Stepwise editing of a nanobody against a nuclear transport factor 2 family protein

The starting design was a 113-residue nanobody (VHH) modelled against a nuclear transport factor 2 family protein from Brochothrix thermosphacta. It lay against a group of target loops and strands, using its framework as well as its three complementarity-determining regions (CDRs). All structures and effects on binding described here, however plausible, were computed rather than measured. Residues are numbered sequentially along each chain, not by an antibody scheme.

Target: MTIQLPDSVRNYFQASNTYESDILLDCFVEDAIFDDIGTIYTGRVAIKNHLVQENNDLNTHTSILKGVKVKDDYLVTAKVSGDFAGSPINFNFLFTTKNEKISKIKISLVD

Starting design: DVQLVESGGGLVQPGGSLRLSCAASESISSSDRMAWYRQGPGEQRELVAVINGDGVTNYADSVKGRFTISRDNAKNMVYLLMSNLRPEDTAVYYCNRLFYSPWGQGTQVTVSS

In CDR1, binder R33 formed salt bridges with target D36 and E54 and hydrogen-bonded to the D36 backbone. CDR2 followed two target loops: V50 rested on I37 and L109, N52 hydrogen-bonded to the backbone of G38, and V56 lay against the same glycine. Binder N58 touched target I37, S108 and L109 and hydrogen-bonded to the L109 backbone. In CDR3, F99 sat among target L58, F84, I89 and F91, its backbone hydrogen-bonded to that of A85.

The binder's framework supplied the rest. L47 lay on target I89, F91 and L109, while Y37 hydrogen-bonded to the backbone of target A85 and W103 rested against that alanine. Binder D61 and S62 met target D111, the serine through hydrogen bonds. Each candidate was made from the running best, initially this starting design, and compared with it.

Candidate 1 carried F99W, which enlarged the CDR3 aromatic ring that sat among target L58, F84, I89 and F91. The edit was predicted to be deleterious and was dropped. No reliable binding arrangement emerged, so the tryptophan's contacts could not be assigned. An indole is bulkier than a phenyl ring and carries a polar NH, and it may have fitted this nonpolar patch less well.

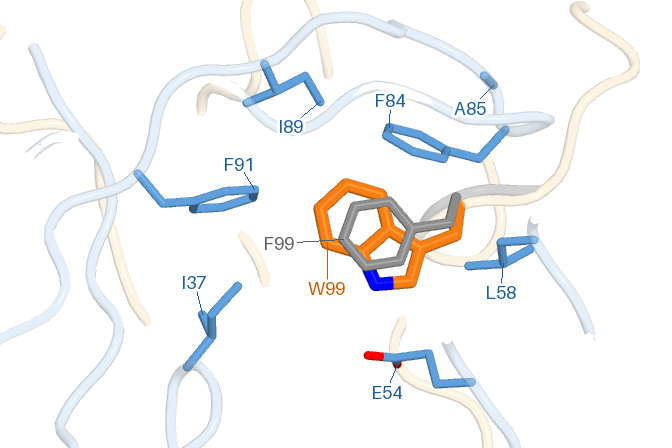
F99W near target L58, F84, I89 and F91, with the old side chain in gray, the new one in orange and target residues in blue. Throughout, dashed lines are the polar contacts of just the one model drawn; the text counts only contacts that most of the models share.

Candidate 2 carried V56I, adding a carbon to the CDR2 side chain that lay against target G38. This was predicted to be neutral, and the starting design remained the running best. The isoleucine rested on G38 as the valine had, and binder S62 gained some packing against target D111. The longer side chain reached no new partner, which may explain why it made little difference here.

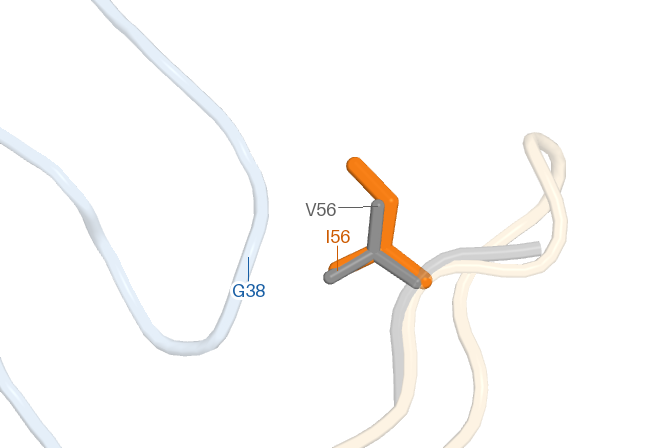
V56I beside target G38.

In candidate 3, N52I replaced the CDR2 asparagine that hydrogen-bonded to the backbone of target G38. The candidate scored below the running best and was set aside. Its placement on the target was uncertain. Isoleucine has no side-chain group able to form that hydrogen bond, and its branched hydrocarbon was probably a poor neighbour for an exposed stretch of polar backbone.

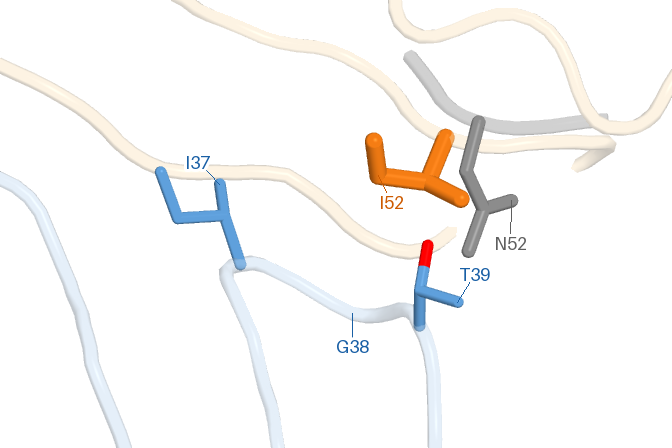
N52I beside target I37, G38 and T39.

Candidate 4 introduced R33F in CDR1, where the arginine paired with target D36 and E54 and bonded to the D36 backbone. It was predicted to bind worse, and the arginine stayed. The model gave no dependable complex. Phenylalanine offers bulk without charge or a side-chain hydrogen-bond donor, so the acidic target residues would presumably have been left without a partner.

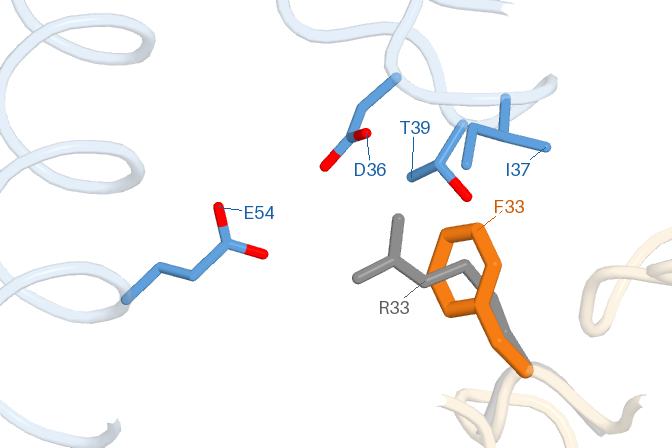
R33F near target D36, I37, T39 and E54.

Candidate 5 carried F99L, exchanging the ring that contacted target L58, F84, I89 and F91 for a smaller aliphatic group. The substitution was predicted to be damaging and was not kept. The binder could not be positioned with confidence. Leucine is also hydrophobic, so the result suggested that the patch needed more than a nonpolar occupant, perhaps the reach and flat face of a phenyl ring beside the target's own phenylalanines.

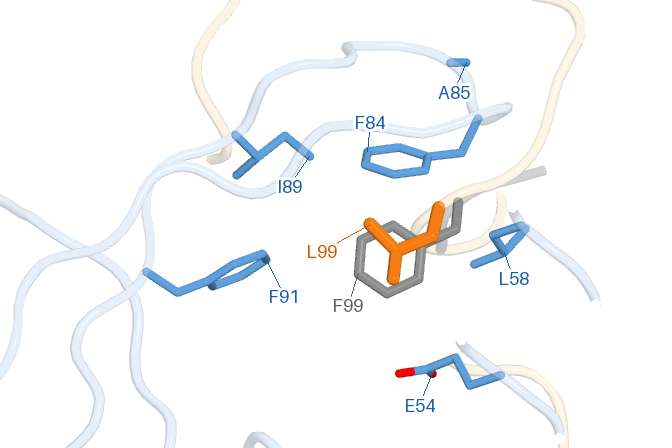
F99L near target L58, F84, I89 and F91.

With R33G, candidate 6 removed the side chain that formed salt bridges with target D36 and E54. It scored below the running best, which was retained. No trustworthy arrangement was found. Glycine cannot crowd the target, so this result pointed to loss of the arginine's interactions as the likely cost, although added flexibility in CDR1 may also have contributed.

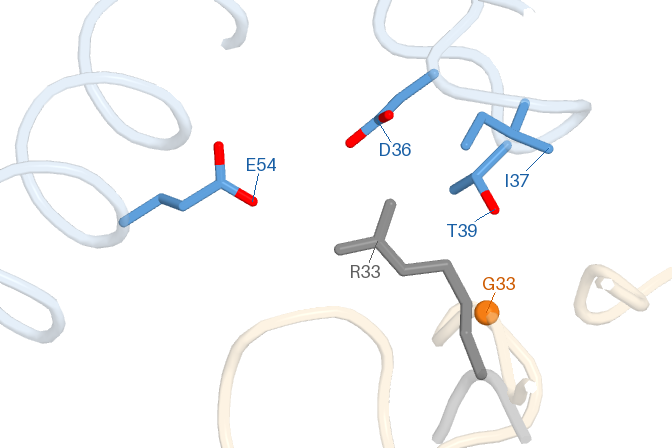
R33G near target D36, I37, T39 and E54.

Candidate 7 combined N52D/Y100N. Binder N52 had hydrogen-bonded to the target G38 backbone, while Y100 in CDR3 only grazed target A85. Together the edits were predicted to be deleterious, and neither was carried forward. The complex was too uncertain to yield contacts. Aspartate lacks the amide donor of asparagine and would bring negative charge close to a region that already holds target D36, which is a plausible penalty. Its effect could not, however, be separated from that of losing the tyrosine.

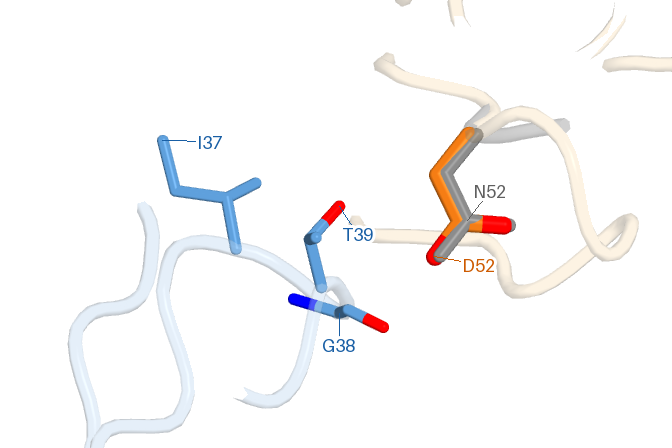
N52D, with the variant laid onto the earlier design's pose, beside target I37, G38 and T39.

Candidate 8 carried N52S, placing a short hydroxyl side chain where the amide had bonded to the target G38 backbone. This edit was predicted to be beneficial, and the candidate became the running best. The serine kept a hydrogen bond to that backbone and also packed against G38, although binder N58 lost its bond to the backbone of target L109. A small, uncharged donor probably let CDR2 settle closely against the glycine. That reading also fitted the results with isoleucine and aspartate, neither of which offers such a group.

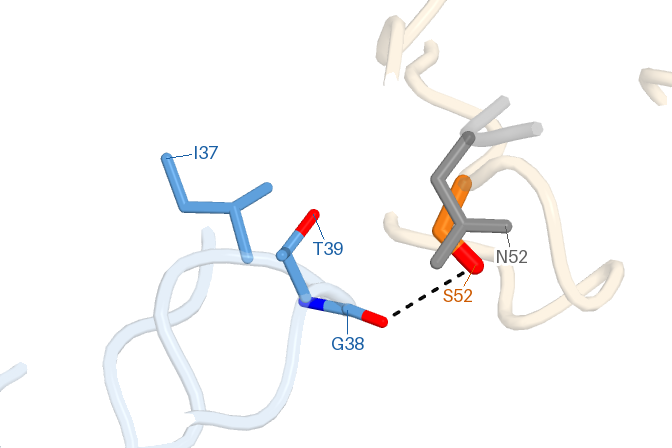
N52S beside target I37, G38 and T39.

Candidate 9 added R33N to the S52 design, in which the arginine touched target I37 as well as engaging D36 and E54. It was predicted to bind far worse and was discarded. No convincing complex was obtained. Asparagine can form hydrogen bonds but is short and neutral, so polarity alone appeared unable to stand in for a long, positively charged side chain.

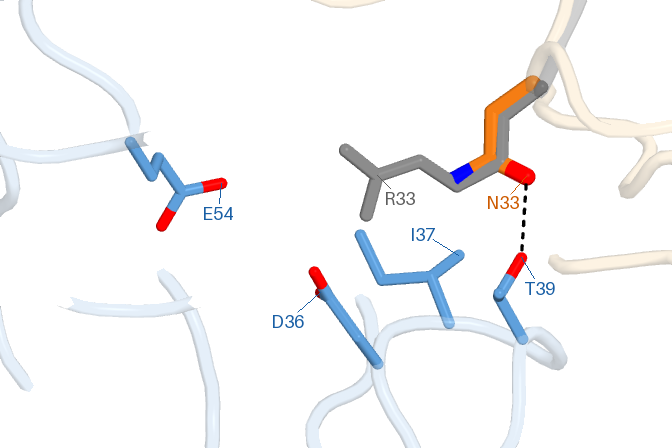
R33N near target D36, I37, T39 and E54.

Candidate 10 paired R33P/Y100A, altering both the arginine that engaged target D36, I37 and E54 and the tyrosine at the edge of target A85. The pair scored far below the running best, and both edits were dropped. The binder's position was again unresolved. Proline removes the charge and restricts the CDR1 backbone, and the earlier uncharged replacements made it a likely contributor. The alanine was not tested alone, so its share remained unknown.

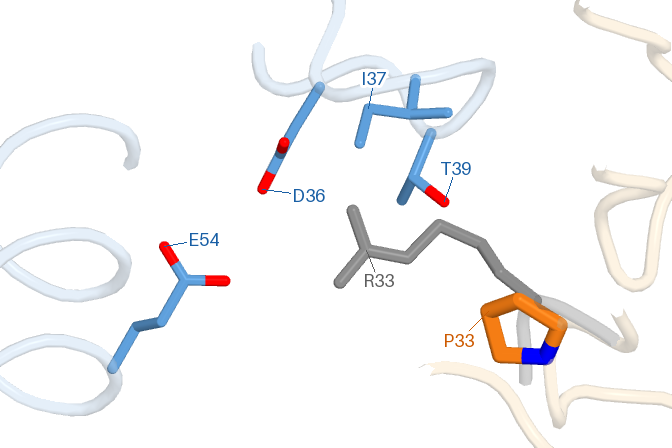
R33P near target D36, I37, T39 and E54.

In candidate 11, F99M put a flexible thioether in place of the ring that lay among target L58, F84, I89 and F91, at the position whose backbone bonded to A85. The change was predicted to be damaging, and phenylalanine was retained. Methionine still touched L58 and F84, but it lost I89, F91 and the backbone hydrogen bond. Binder W103 gained contact with target G86. The slimmer side chain seemed to cover only part of the hydrophobic patch, consistent with the result for leucine.

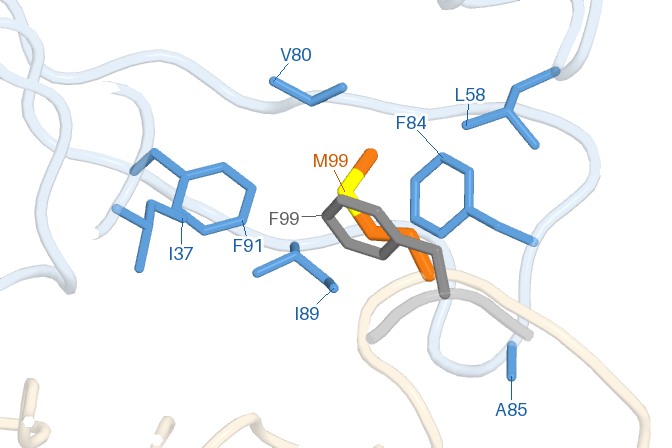
F99M near target L58, F84, A85, I89 and F91.

Candidate 12 applied V56I to the S52 design, again lengthening the side chain that rested on target G38. It was predicted to be advantageous and became the running best, carrying N52S/V56I. The isoleucine still touched only G38, so the contacts did not explain the gain. Because the same edit had been neutral alongside N52, the nearby serine may have altered how this part of CDR2 sat on the target loop.

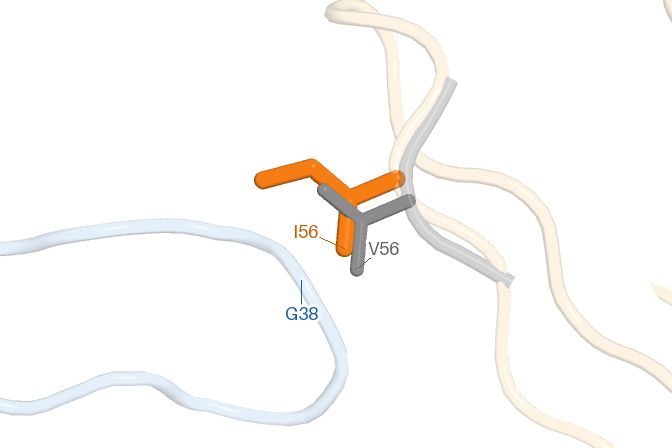
V56I beside target G38.

Candidate 13 introduced F99W into the S52/I56 design, whose phenylalanine still contacted target L58, F84, I89 and F91 and bonded through its backbone to A85. The candidate was predicted to bind far worse and was not pursued. Tryptophan preserved all those contacts and also reached target I37, while binder L47 lost its contact with target F91. The larger ring may have strained the fit and eased the neighbouring framework away. Touching more of the target did not in itself improve the prediction.

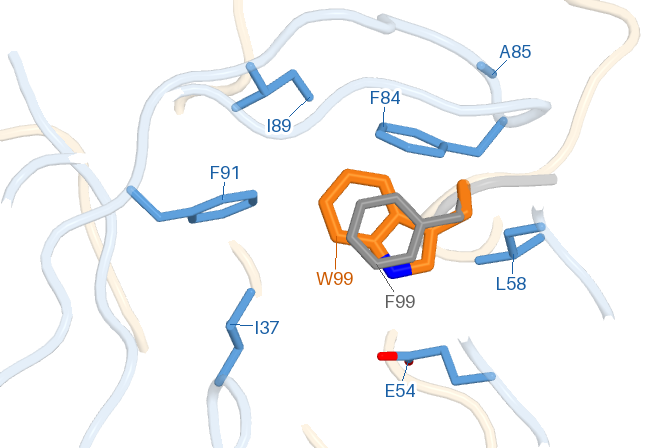
F99W near target I37, L58, F84, A85, I89 and F91.

Candidate 14 combined I56N/Y59F in CDR2. The isoleucine had rested on target G38, and the tyrosine had made only glancing contact with target L109. The combination scored above the running best, and both edits were carried forward. N56 kept the packing on G38 and added a hydrogen bond to its backbone, while F59 remained as marginal to L109 as the tyrosine had been. Glycine leaves its backbone accessible, so an amide alongside binder S52 was a chemically reasonable source of the gain. Neither edit was isolated, however, and a contribution from F59 could not be excluded.

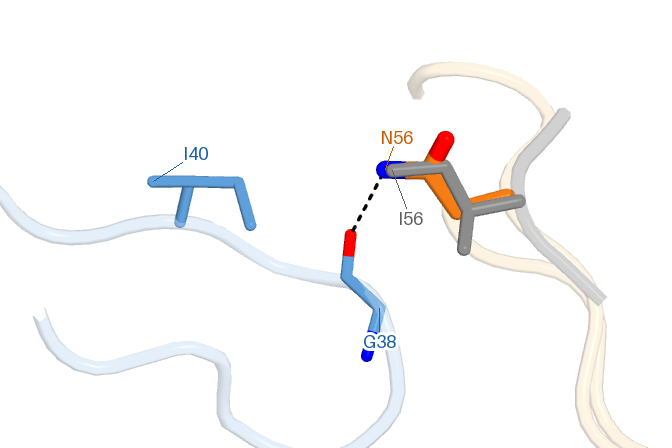
I56N near target G38 and I40.

Candidate 15 carried R33K, exchanging one basic side chain for another at the position that paired with target D36 and E54 and bonded to the D36 backbone. It was predicted to bind better and became the running best. Lysine kept the salt bridge with D36 and packed against D36 and I37, but gave up the E54 salt bridge and the backbone bond.

The rest of the interface shifted as well. Binder Y37 gained contact with target I89, Y100 with target L58, and W103 with target G86. Binder L98 lost contact with target I37, and F99 lost both I89 and its backbone bond to A85. Of the replacements tried at position 33, only lysine preserved the positive charge, which suggested that pairing with D36 was the key requirement. Its narrower tip may have allowed a better overall seating, though the mix of gains and losses did not single out a cause.

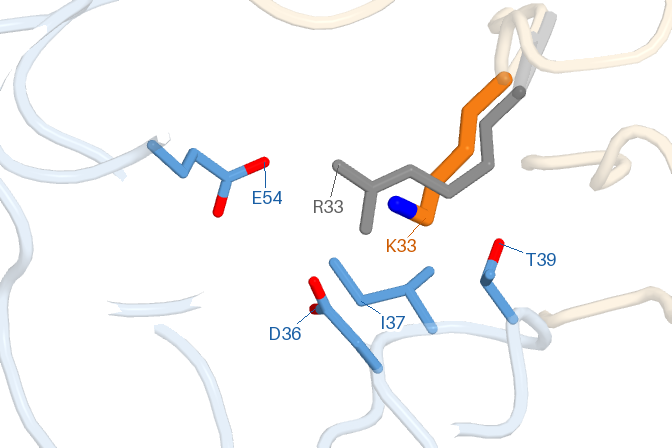
R33K near target D36, I37, T39 and E54.

Candidate 16 carried N56T, shortening the polar side chain that packed on target G38 and hydrogen-bonded to its backbone. The edit was predicted to be strongly deleterious, and asparagine was kept. No well-defined complex resulted. The threonine hydroxyl may have been unable to reach the backbone as the amide did. That would not fully explain so large a drop, since valine and isoleucine, which are also branched and form no such bond, had been accommodated in earlier designs.

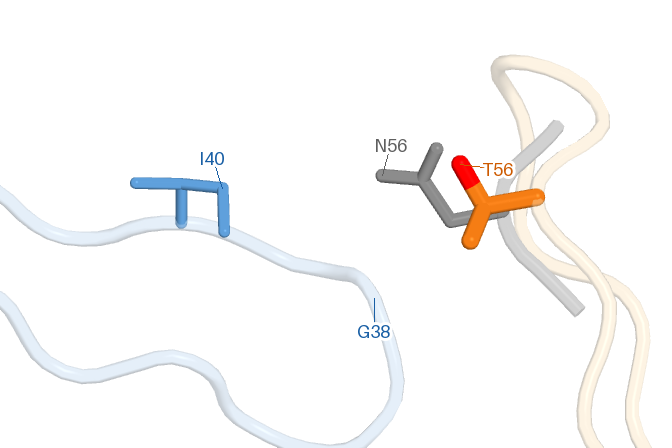
N56T near target G38 and I40.

The best design overall was candidate 15, which differed from the start by R33K/N52S/V56N/Y59F. It was predicted to bind far better than the starting design, and its interface was modelled with confidence.

Final design: DVQLVESGGGLVQPGGSLRLSCAASESISSSDKMAWYRQGPGEQRELVAVISGDGNTNFADSVKGRFTISRDNAKNMVYLLMSNLRPEDTAVYYCNRLFYSPWGQGTQVTVSS

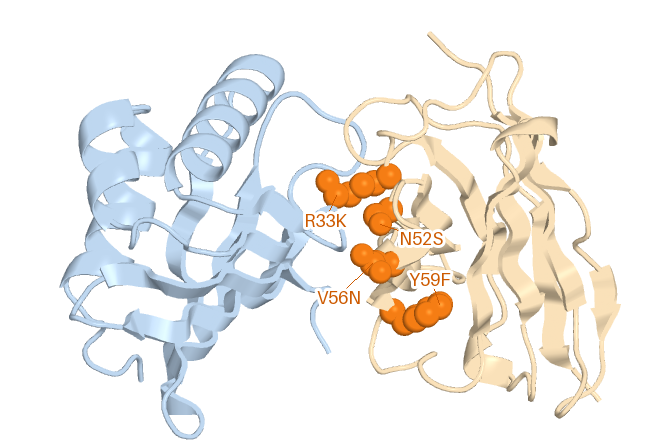
The whole final complex, with the target in pale blue, the binder in pale orange and the side chains that differ from the start as orange spheres.

Taken together, the predictions favored a long, positively charged side chain at binder position 33, facing target D36. Lysine was preferred to arginine in the one comparison made, and the salt bridge to E54 was dispensable. Against the exposed backbone of target G38, they favored neutral hydrogen-bond donors: a small serine at position 52 and an asparagine at 56, the latter introduced together with F59. At position 99 they favored phenylalanine, whose ring lay on target L58, F84 and F91.

Around these positions, the final model relied on mostly nonpolar packing by residues that were left as they began. Binder L47, V50 and N58 together covered target I37, F91 and L109, while binder Y37, Y100 and W103 met target I89, L58 and the A85–G86 loop, respectively. Binder D61 lay close to the like-charged target D111, a possible weakness that was not tested. The predictions argued against uncharged residues at position 33, isoleucine and possibly aspartate at 52, threonine at 56, and either a larger ring or a nonaromatic side chain at 99.